Substitutions in a nanobody against an XRE family regulator

The nanobody covers a mostly helical surface of an XRE family transcriptional regulator from Chlamydiota, where charged and polar side chains surround a tyrosine. All structures and effects described here come from computational predictions assessed at the interface, and none is measured.

Target sequence: MAKKDERRKNPILIEFAKKVRSRRYELGLTQEKLAEIAEFHVNFIGGIERATRNPSLISIVKLASALKINLRDLIPFK

Starting nanobody: QVQLQESGGGLVQAGGSLRLSCAASGNISSDADMGWYRQAPGKEREFVAGIFSDGSAFYADSVKGRFTISRDNAKNTVYLQMNSLKPEDTAVYYCAVAEDDDGDPITGFKYWGQGTQVTVSS

This is the structural model for those sequences.
Amino acid sequence: MAKKDERRKNPILIEFAKKVRSRRYELGLTQEKLAEIAEFHVNFIGGIERATRNPSLISIVKLASALKINLRDLIPFK
Amino acid sequence: QVQLQESGGGLVQAGGSLRLSCAASGNISSDADMGWYRQAPGKEREFVAGIFSDGSAFYADSVKGRFTISRDNAKNTVYLQMNSLKPEDTAVYYCAVAEDDDGDPITGFKYWGQGTQVTVSS
């Protein structure tokens, strides 16, 4: 049985998750409200923000639109 | 149940400094994000600064370079050092704690303080 806290998470997903969380906080949104705007299930947003889901390109574009930022600002560099 | 208490607000002249503190009591997740918001009269509440559990901080553009957020996880306390204060920084400042627990479908800043007034005179 894999333990959640002991599984290695991809550093790219960790930084992506931080960027989504920080932008959501800047906008004053709950995860439920962000999910509503982006047309996702709230569990998907939760997984993104915990770095447990690897979103598709289309999902990333939809998130950037919902968060009202350029895609380049959502994607972590280095 | 988590309760937040802000302190450190007051009246200060433009160019001055204040340090806000927010002590959290109760059971806080070690992974909780913490932050500061503010609300000026007649305006909507706006984000000021946030900090992740690992100490990484992020700021609204209007305060970058002037404000510094920090946290002391052992004391469950978040701080906001405000330098080079401007009259436009006048607002009630609110401390907030987000819960980001696995499986919670509604996570956002769940706990809020009562606010502390910051007034910057010209």

Residues are numbered sequentially along each chain, without an antibody numbering scheme. Each variant is built on and compared with the baseline, the best design so far.

The D33Y substitution is predicted to reduce affinity sharply. In CDR1 of the binder, Asp33 forms a salt bridge with target Arg21, and both hydrogen bonds to and packs against target Tyr25. With tyrosine here, the complex cannot be placed reliably. A bulky neutral ring is probably a poor stand-in for a short acid that serves both partners.

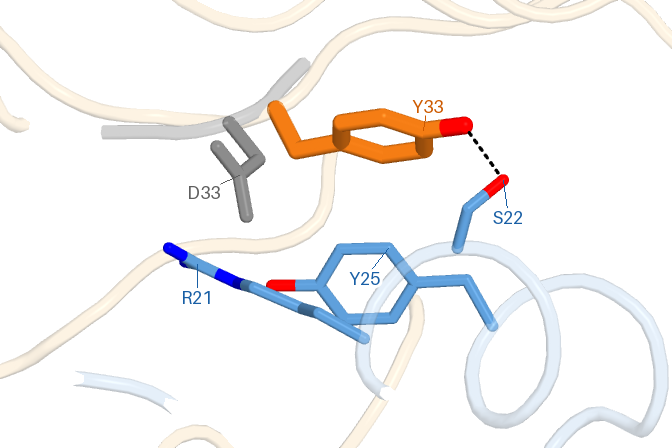
D33Y near Arg21, Ser22 and Tyr25, with the old side chain gray, the new one orange and target residues blue. Each close-up shows one of several predicted models, with close polar atoms joined by dashes; some don't hold up in repeat predictions, and the text doesn't count them.

With D33Q, the binder likely ranks far below the baseline. Again no dependable binding arrangement emerges. Glutamine can hydrogen bond, but it is longer than aspartate and has no charge to offer target Arg21, and either difference could matter.

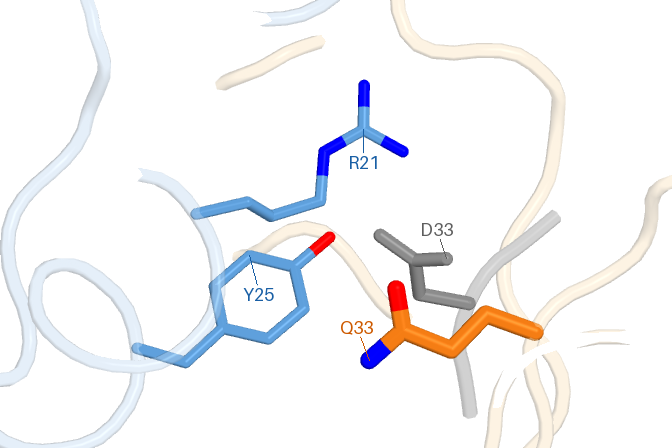
D33Q with target Arg21 and Tyr25.

Carrying T107N, the binder is expected to hold the target about as tightly as the baseline does. Thr107 in CDR3 only grazes target Arg24 and Thr30, and asparagine keeps just the faint contact with Thr30. Neither small polar side chain appears to contribute much, and threonine stays.

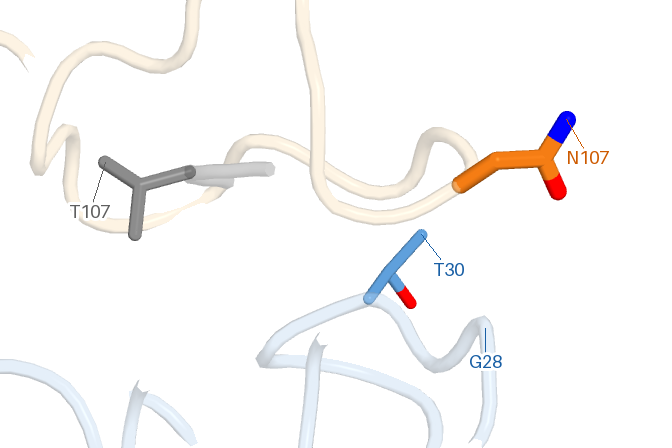
T107N near target Gly28 and Thr30, with the old binder overlaid on the new pose.

The I106V substitution is roughly neutral for predicted affinity. Ile106 in CDR3 rests against target Glu32, which valine, one carbon smaller, hardly reaches. That packing seems to be worth little, and the baseline is unchanged.

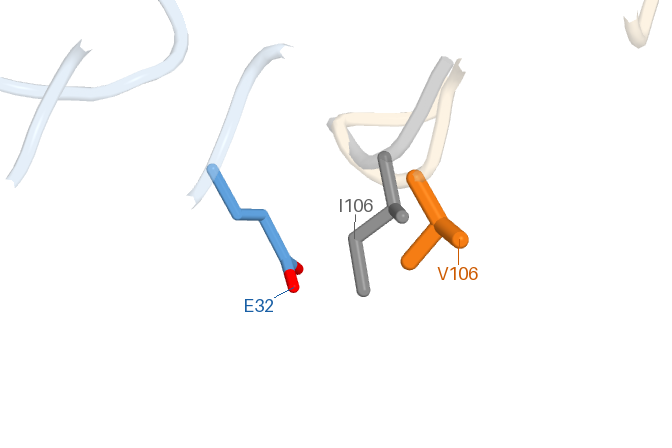
I106V beside target Glu32.

With D33E, the binder likely falls far below the baseline. Glutamate keeps the negative charge, yet the model finds no convincing pose. Charge alone is evidently not enough: the extra methylene may carry the carboxylate past the spot where it can meet both Arg21 and Tyr25 of the target. Asp33 is retained.

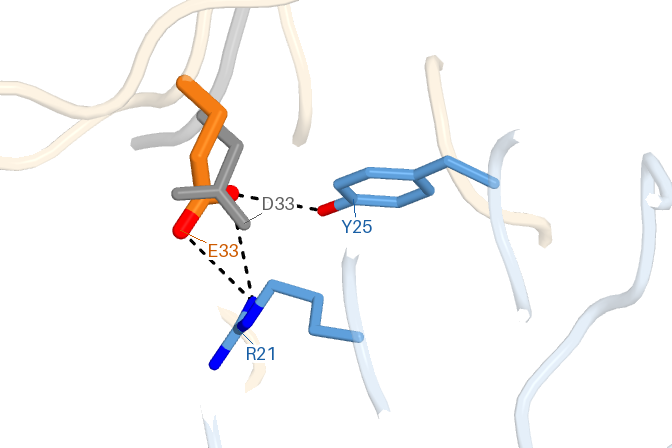
D33E with target Arg21 and Tyr25.

With D104Q, the binder is predicted to grip the target more tightly. Asp104 in CDR3 has no lasting contact with the target, while glutamine brushes target Gln31, and the neighboring binder Pro105 now packs against target Val42. The direct contact is too faint to explain much. Removing a charge from this acidic loop may let it settle closer to the target. D104Q is carried forward in the new baseline.

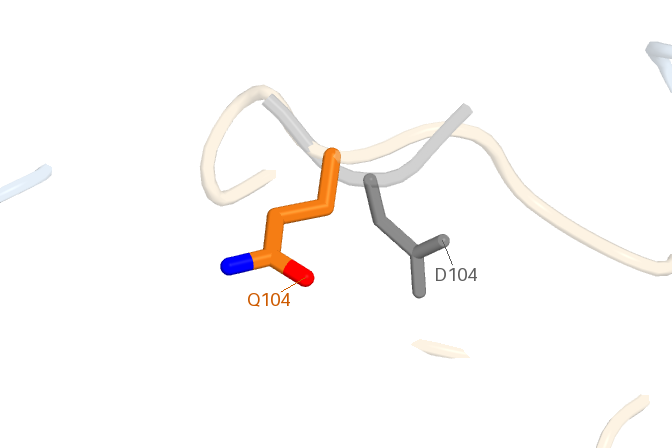
The D104Q site, with no target residue near enough to be drawn.

The D54Q substitution lowers predicted affinity. Asp54 in CDR2 forms a salt bridge with target Lys18. Glutamine makes no persistent contact, and the hydrogen bond from binder Ser56 to the same lysine also disappears. The charge pair plausibly holds Lys18 where the serine can reach it.

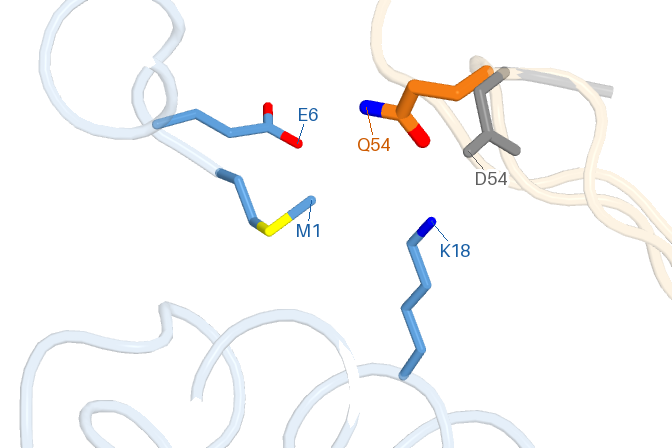
D54Q with target Met1, Glu6 and Lys18.

With F58L, the binder likely ranks well below the baseline, a large loss. Phe58 in CDR2 lies against target Ser22 and Tyr25. Leucine keeps Ser22 but trades Tyr25 for Glu26. It is still hydrophobic, so the site seems to depend on the particular shape and chemistry of the phenyl ring.

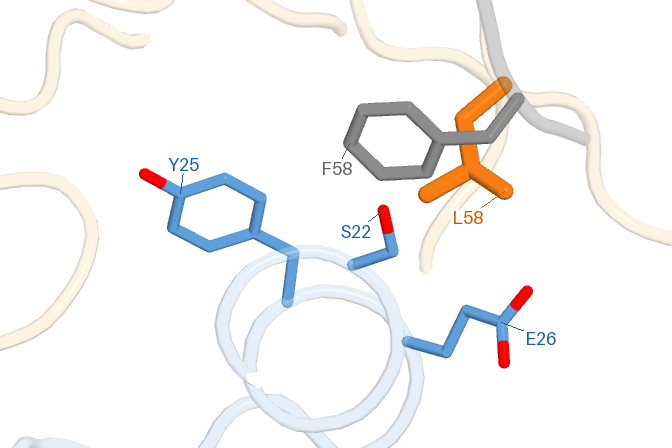
F58L beside target Ser22, Tyr25 and Glu26.

The F52W variant is expected to bind much more loosely. In the baseline, Phe52 of CDR2 packs against Lys18, Arg21 and Ser22, which lie together on one target helix. With tryptophan, the binder's position on the target becomes uncertain. The space probably fits a phenyl ring closely and accommodates an indole poorly.

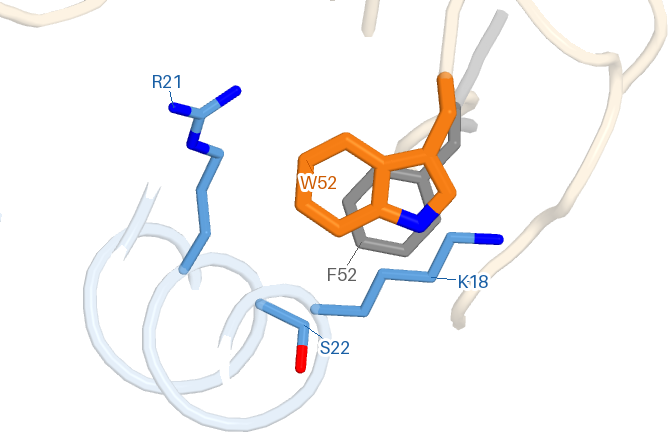
F52W with target Lys18, Arg21 and Ser22.

The D54N substitution reduces predicted affinity. Asparagine has nearly the shape of aspartate, but the salt bridge to target Lys18 dwindles to a glancing contact. Both neutral amides fall short, which points to the negative charge as the useful feature, and Asp54 stays.

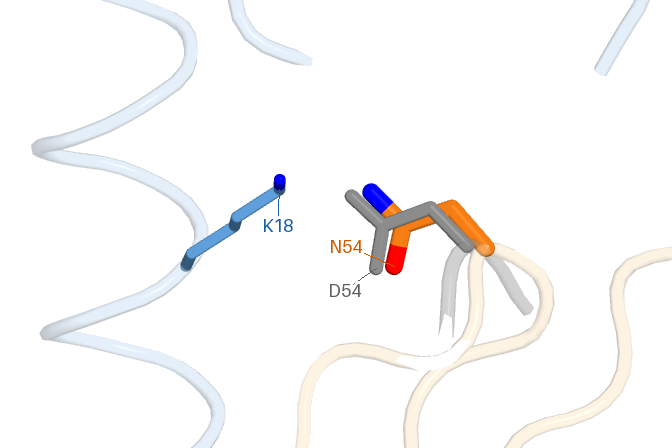
D54N beside target Lys18.

With I106Y, the binder likely ranks alongside the baseline. Since D104Q was adopted, binder Ile106 packs against target Gln31 and uses its backbone to hydrogen bond with that residue's backbone and side chain. Tyrosine keeps the packing without those bonds. The contacts do not explain why their loss costs nothing apparent, and the substitution is not adopted.

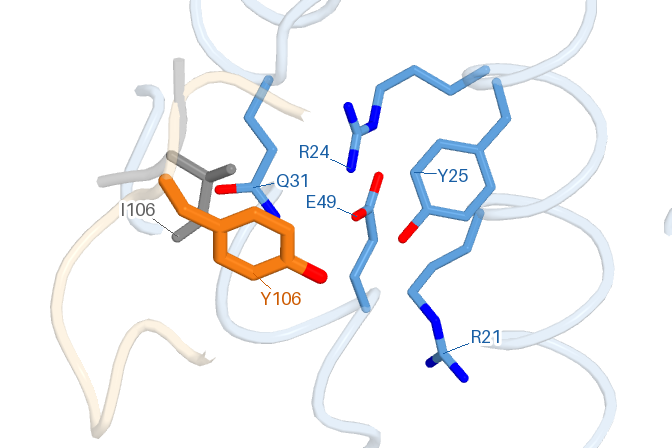
I106Y among target Arg21, Arg24, Tyr25, Gln31 and Glu49.

The G103S variant is modelled to bind much like the baseline. Gly103 in CDR3 skims target Arg50. Serine has no consistent contact, although binder Asp100 now packs against that arginine. One minor contact seems to replace another, and glycine is kept.

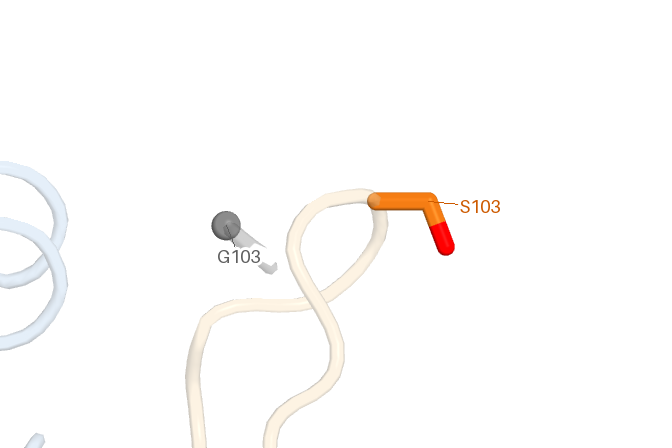
G103S with the old binder overlaid on the new pose and no target residue in range.

The D101S substitution leaves predicted affinity about where it was. Asp101 in CDR3 leans on target Arg50 without forming a salt bridge, and serine loses that contact. An acid merely close to an arginine appears to add little, unlike the paired acids at binder positions 33 and 54. The baseline stands.

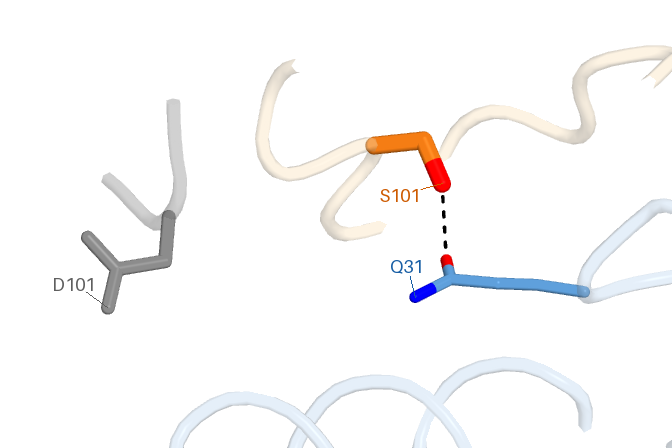
D101S and target Gln31, with the old binder overlaid on the new pose.

With F52Y, the binder likely sits far below the baseline. Tyrosine adds only a hydroxyl to the ring that lies on target Lys18, Arg21 and Ser22, yet no trustworthy pose results. Together with tryptophan, this suggests little tolerance for extra bulk or polarity here.

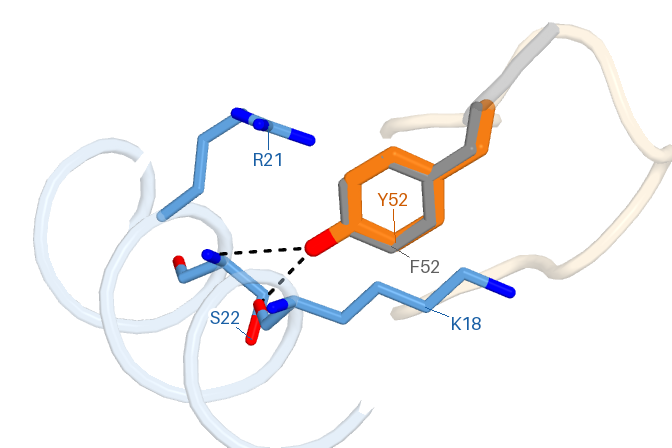
F52Y with target Lys18, Arg21 and Ser22.

Carrying F58Y, the binder is predicted to hold the target far more loosely. Tyrosine packs against target Ser22 and Tyr25 just as phenylalanine does, so the contacts do not account for the drop. The hydroxyl may be crowded or lack a good partner. With both leucine and tyrosine strongly disfavored, Phe58 remains.

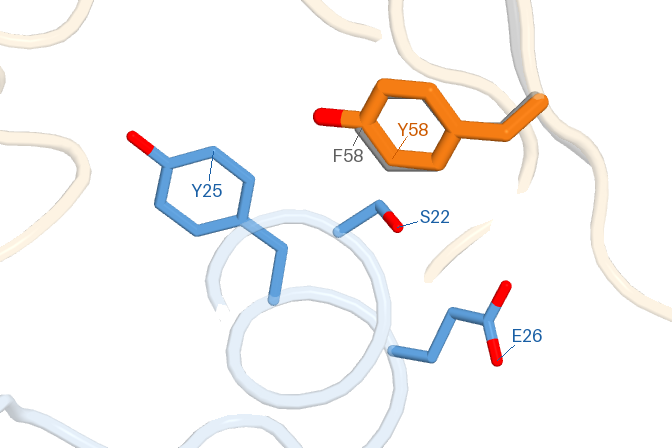
F58Y beside target Ser22, Tyr25 and Glu26.

The I106T substitution is about neutral for computed affinity. Threonine keeps one hydrogen bond from its backbone to target Gln31, but loses the other and the packing. Valine, tyrosine and threonine each match isoleucine, so side-chain identity seems to matter little at this position. Ile106 stays.

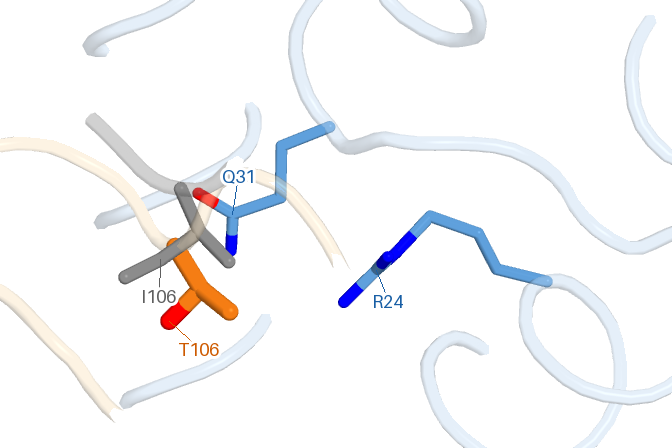
I106T near target Arg24 and Gln31.

With G108N, the binder likely ranks above the baseline. Gly108 in CDR3 has no side chain and only just reaches target Arg24 and Thr30. Asparagine hydrogen bonds to Arg24, Glu32 and the backbone of Gln31, and packs against Thr30. Its amide both donates and accepts hydrogen bonds, which plausibly suits a site lined by opposite charges.

The rest of the loop adjusts too. Binder Ile106 takes over from Pro105 against target Val42, while the backbones of binder Pro105 and Thr107 gain hydrogen bonds to target Arg50 and Gln31, respectively. The baseline becomes D104Q+G108N.

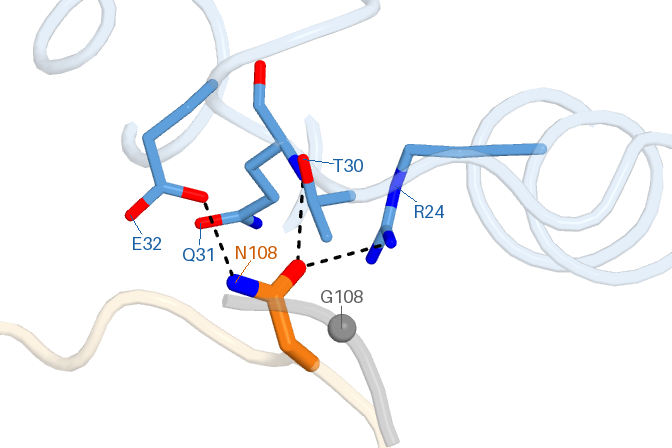
G108N among target Arg24, Thr30, Gln31 and Glu32.

The N108K variant is expected to bind far more loosely. Lysine gives up the asparagine's hydrogen bonds and packing, leaving only a faint contact with target Arg24, and the binder moves on the target. Binder Phe47 parts from target Tyr25, Pro105 from Arg50 and Ile106 from Val42. A long cation that cannot accept hydrogen bonds probably fits badly beside Arg24, even with Glu32 nearby. Asn108 is kept.

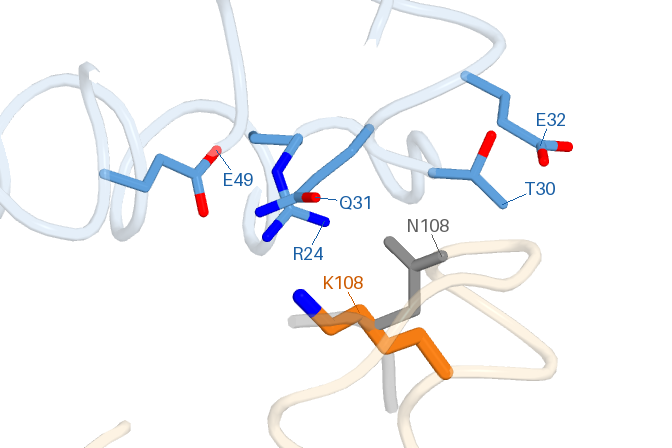
N108K with target Arg24, Thr30, Gln31, Glu32 and Glu49.

The F52K substitution greatly reduces predicted affinity. The model cannot settle on a placement for the binder. Lysine removes the flat nonpolar ring and would put a positive charge next to target Lys18 and Arg21. All three replacements fare badly, which suggests that this site needs phenylalanine's size and lack of polarity together.

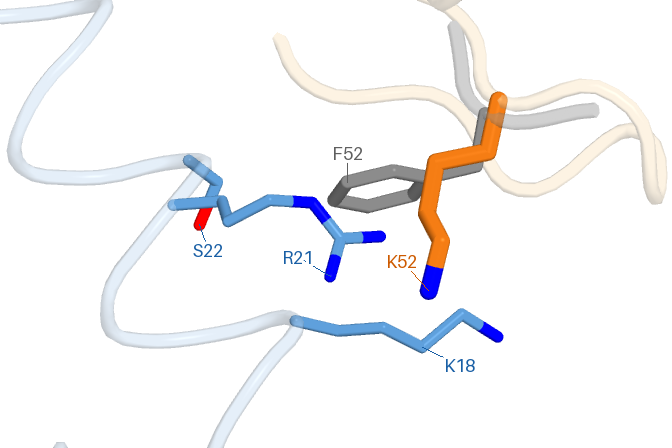
F52K near target Lys18, Arg21 and Ser22, with the variant overlaid on the earlier design's pose.

The best design overall is D104Q+G108N. It is predicted to bind far better than the starting nanobody, with moderate confidence in the modelled interface.

Final nanobody: QVQLQESGGGLVQAGGSLRLSCAASGNISSDADMGWYRQAPGKEREFVAGIFSDGSAFYADSVKGRFTISRDNAKNTVYLQMNSLKPEDTAVYYCAVAEDDDGQPITNFKYWGQGTQVTVSS

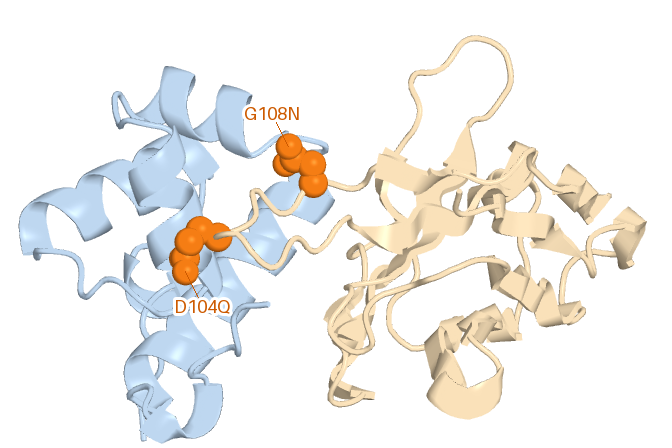
The final complex, with the target pale blue, the binder pale orange and the side chains changed by D104Q+G108N as orange spheres.

The predictions favor a binder that fits closely along the target helix bearing Lys18, Arg21, Ser22 and Tyr25. They call for aspartate at binder position 33 to meet Arg21 and Tyr25, a negative charge at 54 for Lys18, and phenylalanine at both 52 and 58 to lie on the helix. Binder Tyr37, Phe47 and Phe109 also engage target Tyr25, though they are not varied here.

In CDR3, the predictions favor asparagine at 108, whose short amide links target Arg24, Gln31 and Glu32, and neutral glutamine over aspartate at 104. Binder positions 101, 103, 106 and 107 tolerate the substitutions tried without gaining from them. The changes to avoid are lysine at 52 or 108, a neutral amide at 54, and even conservative replacements at 33, 52 and 58, where one added methylene or hydroxyl brings a large predicted loss.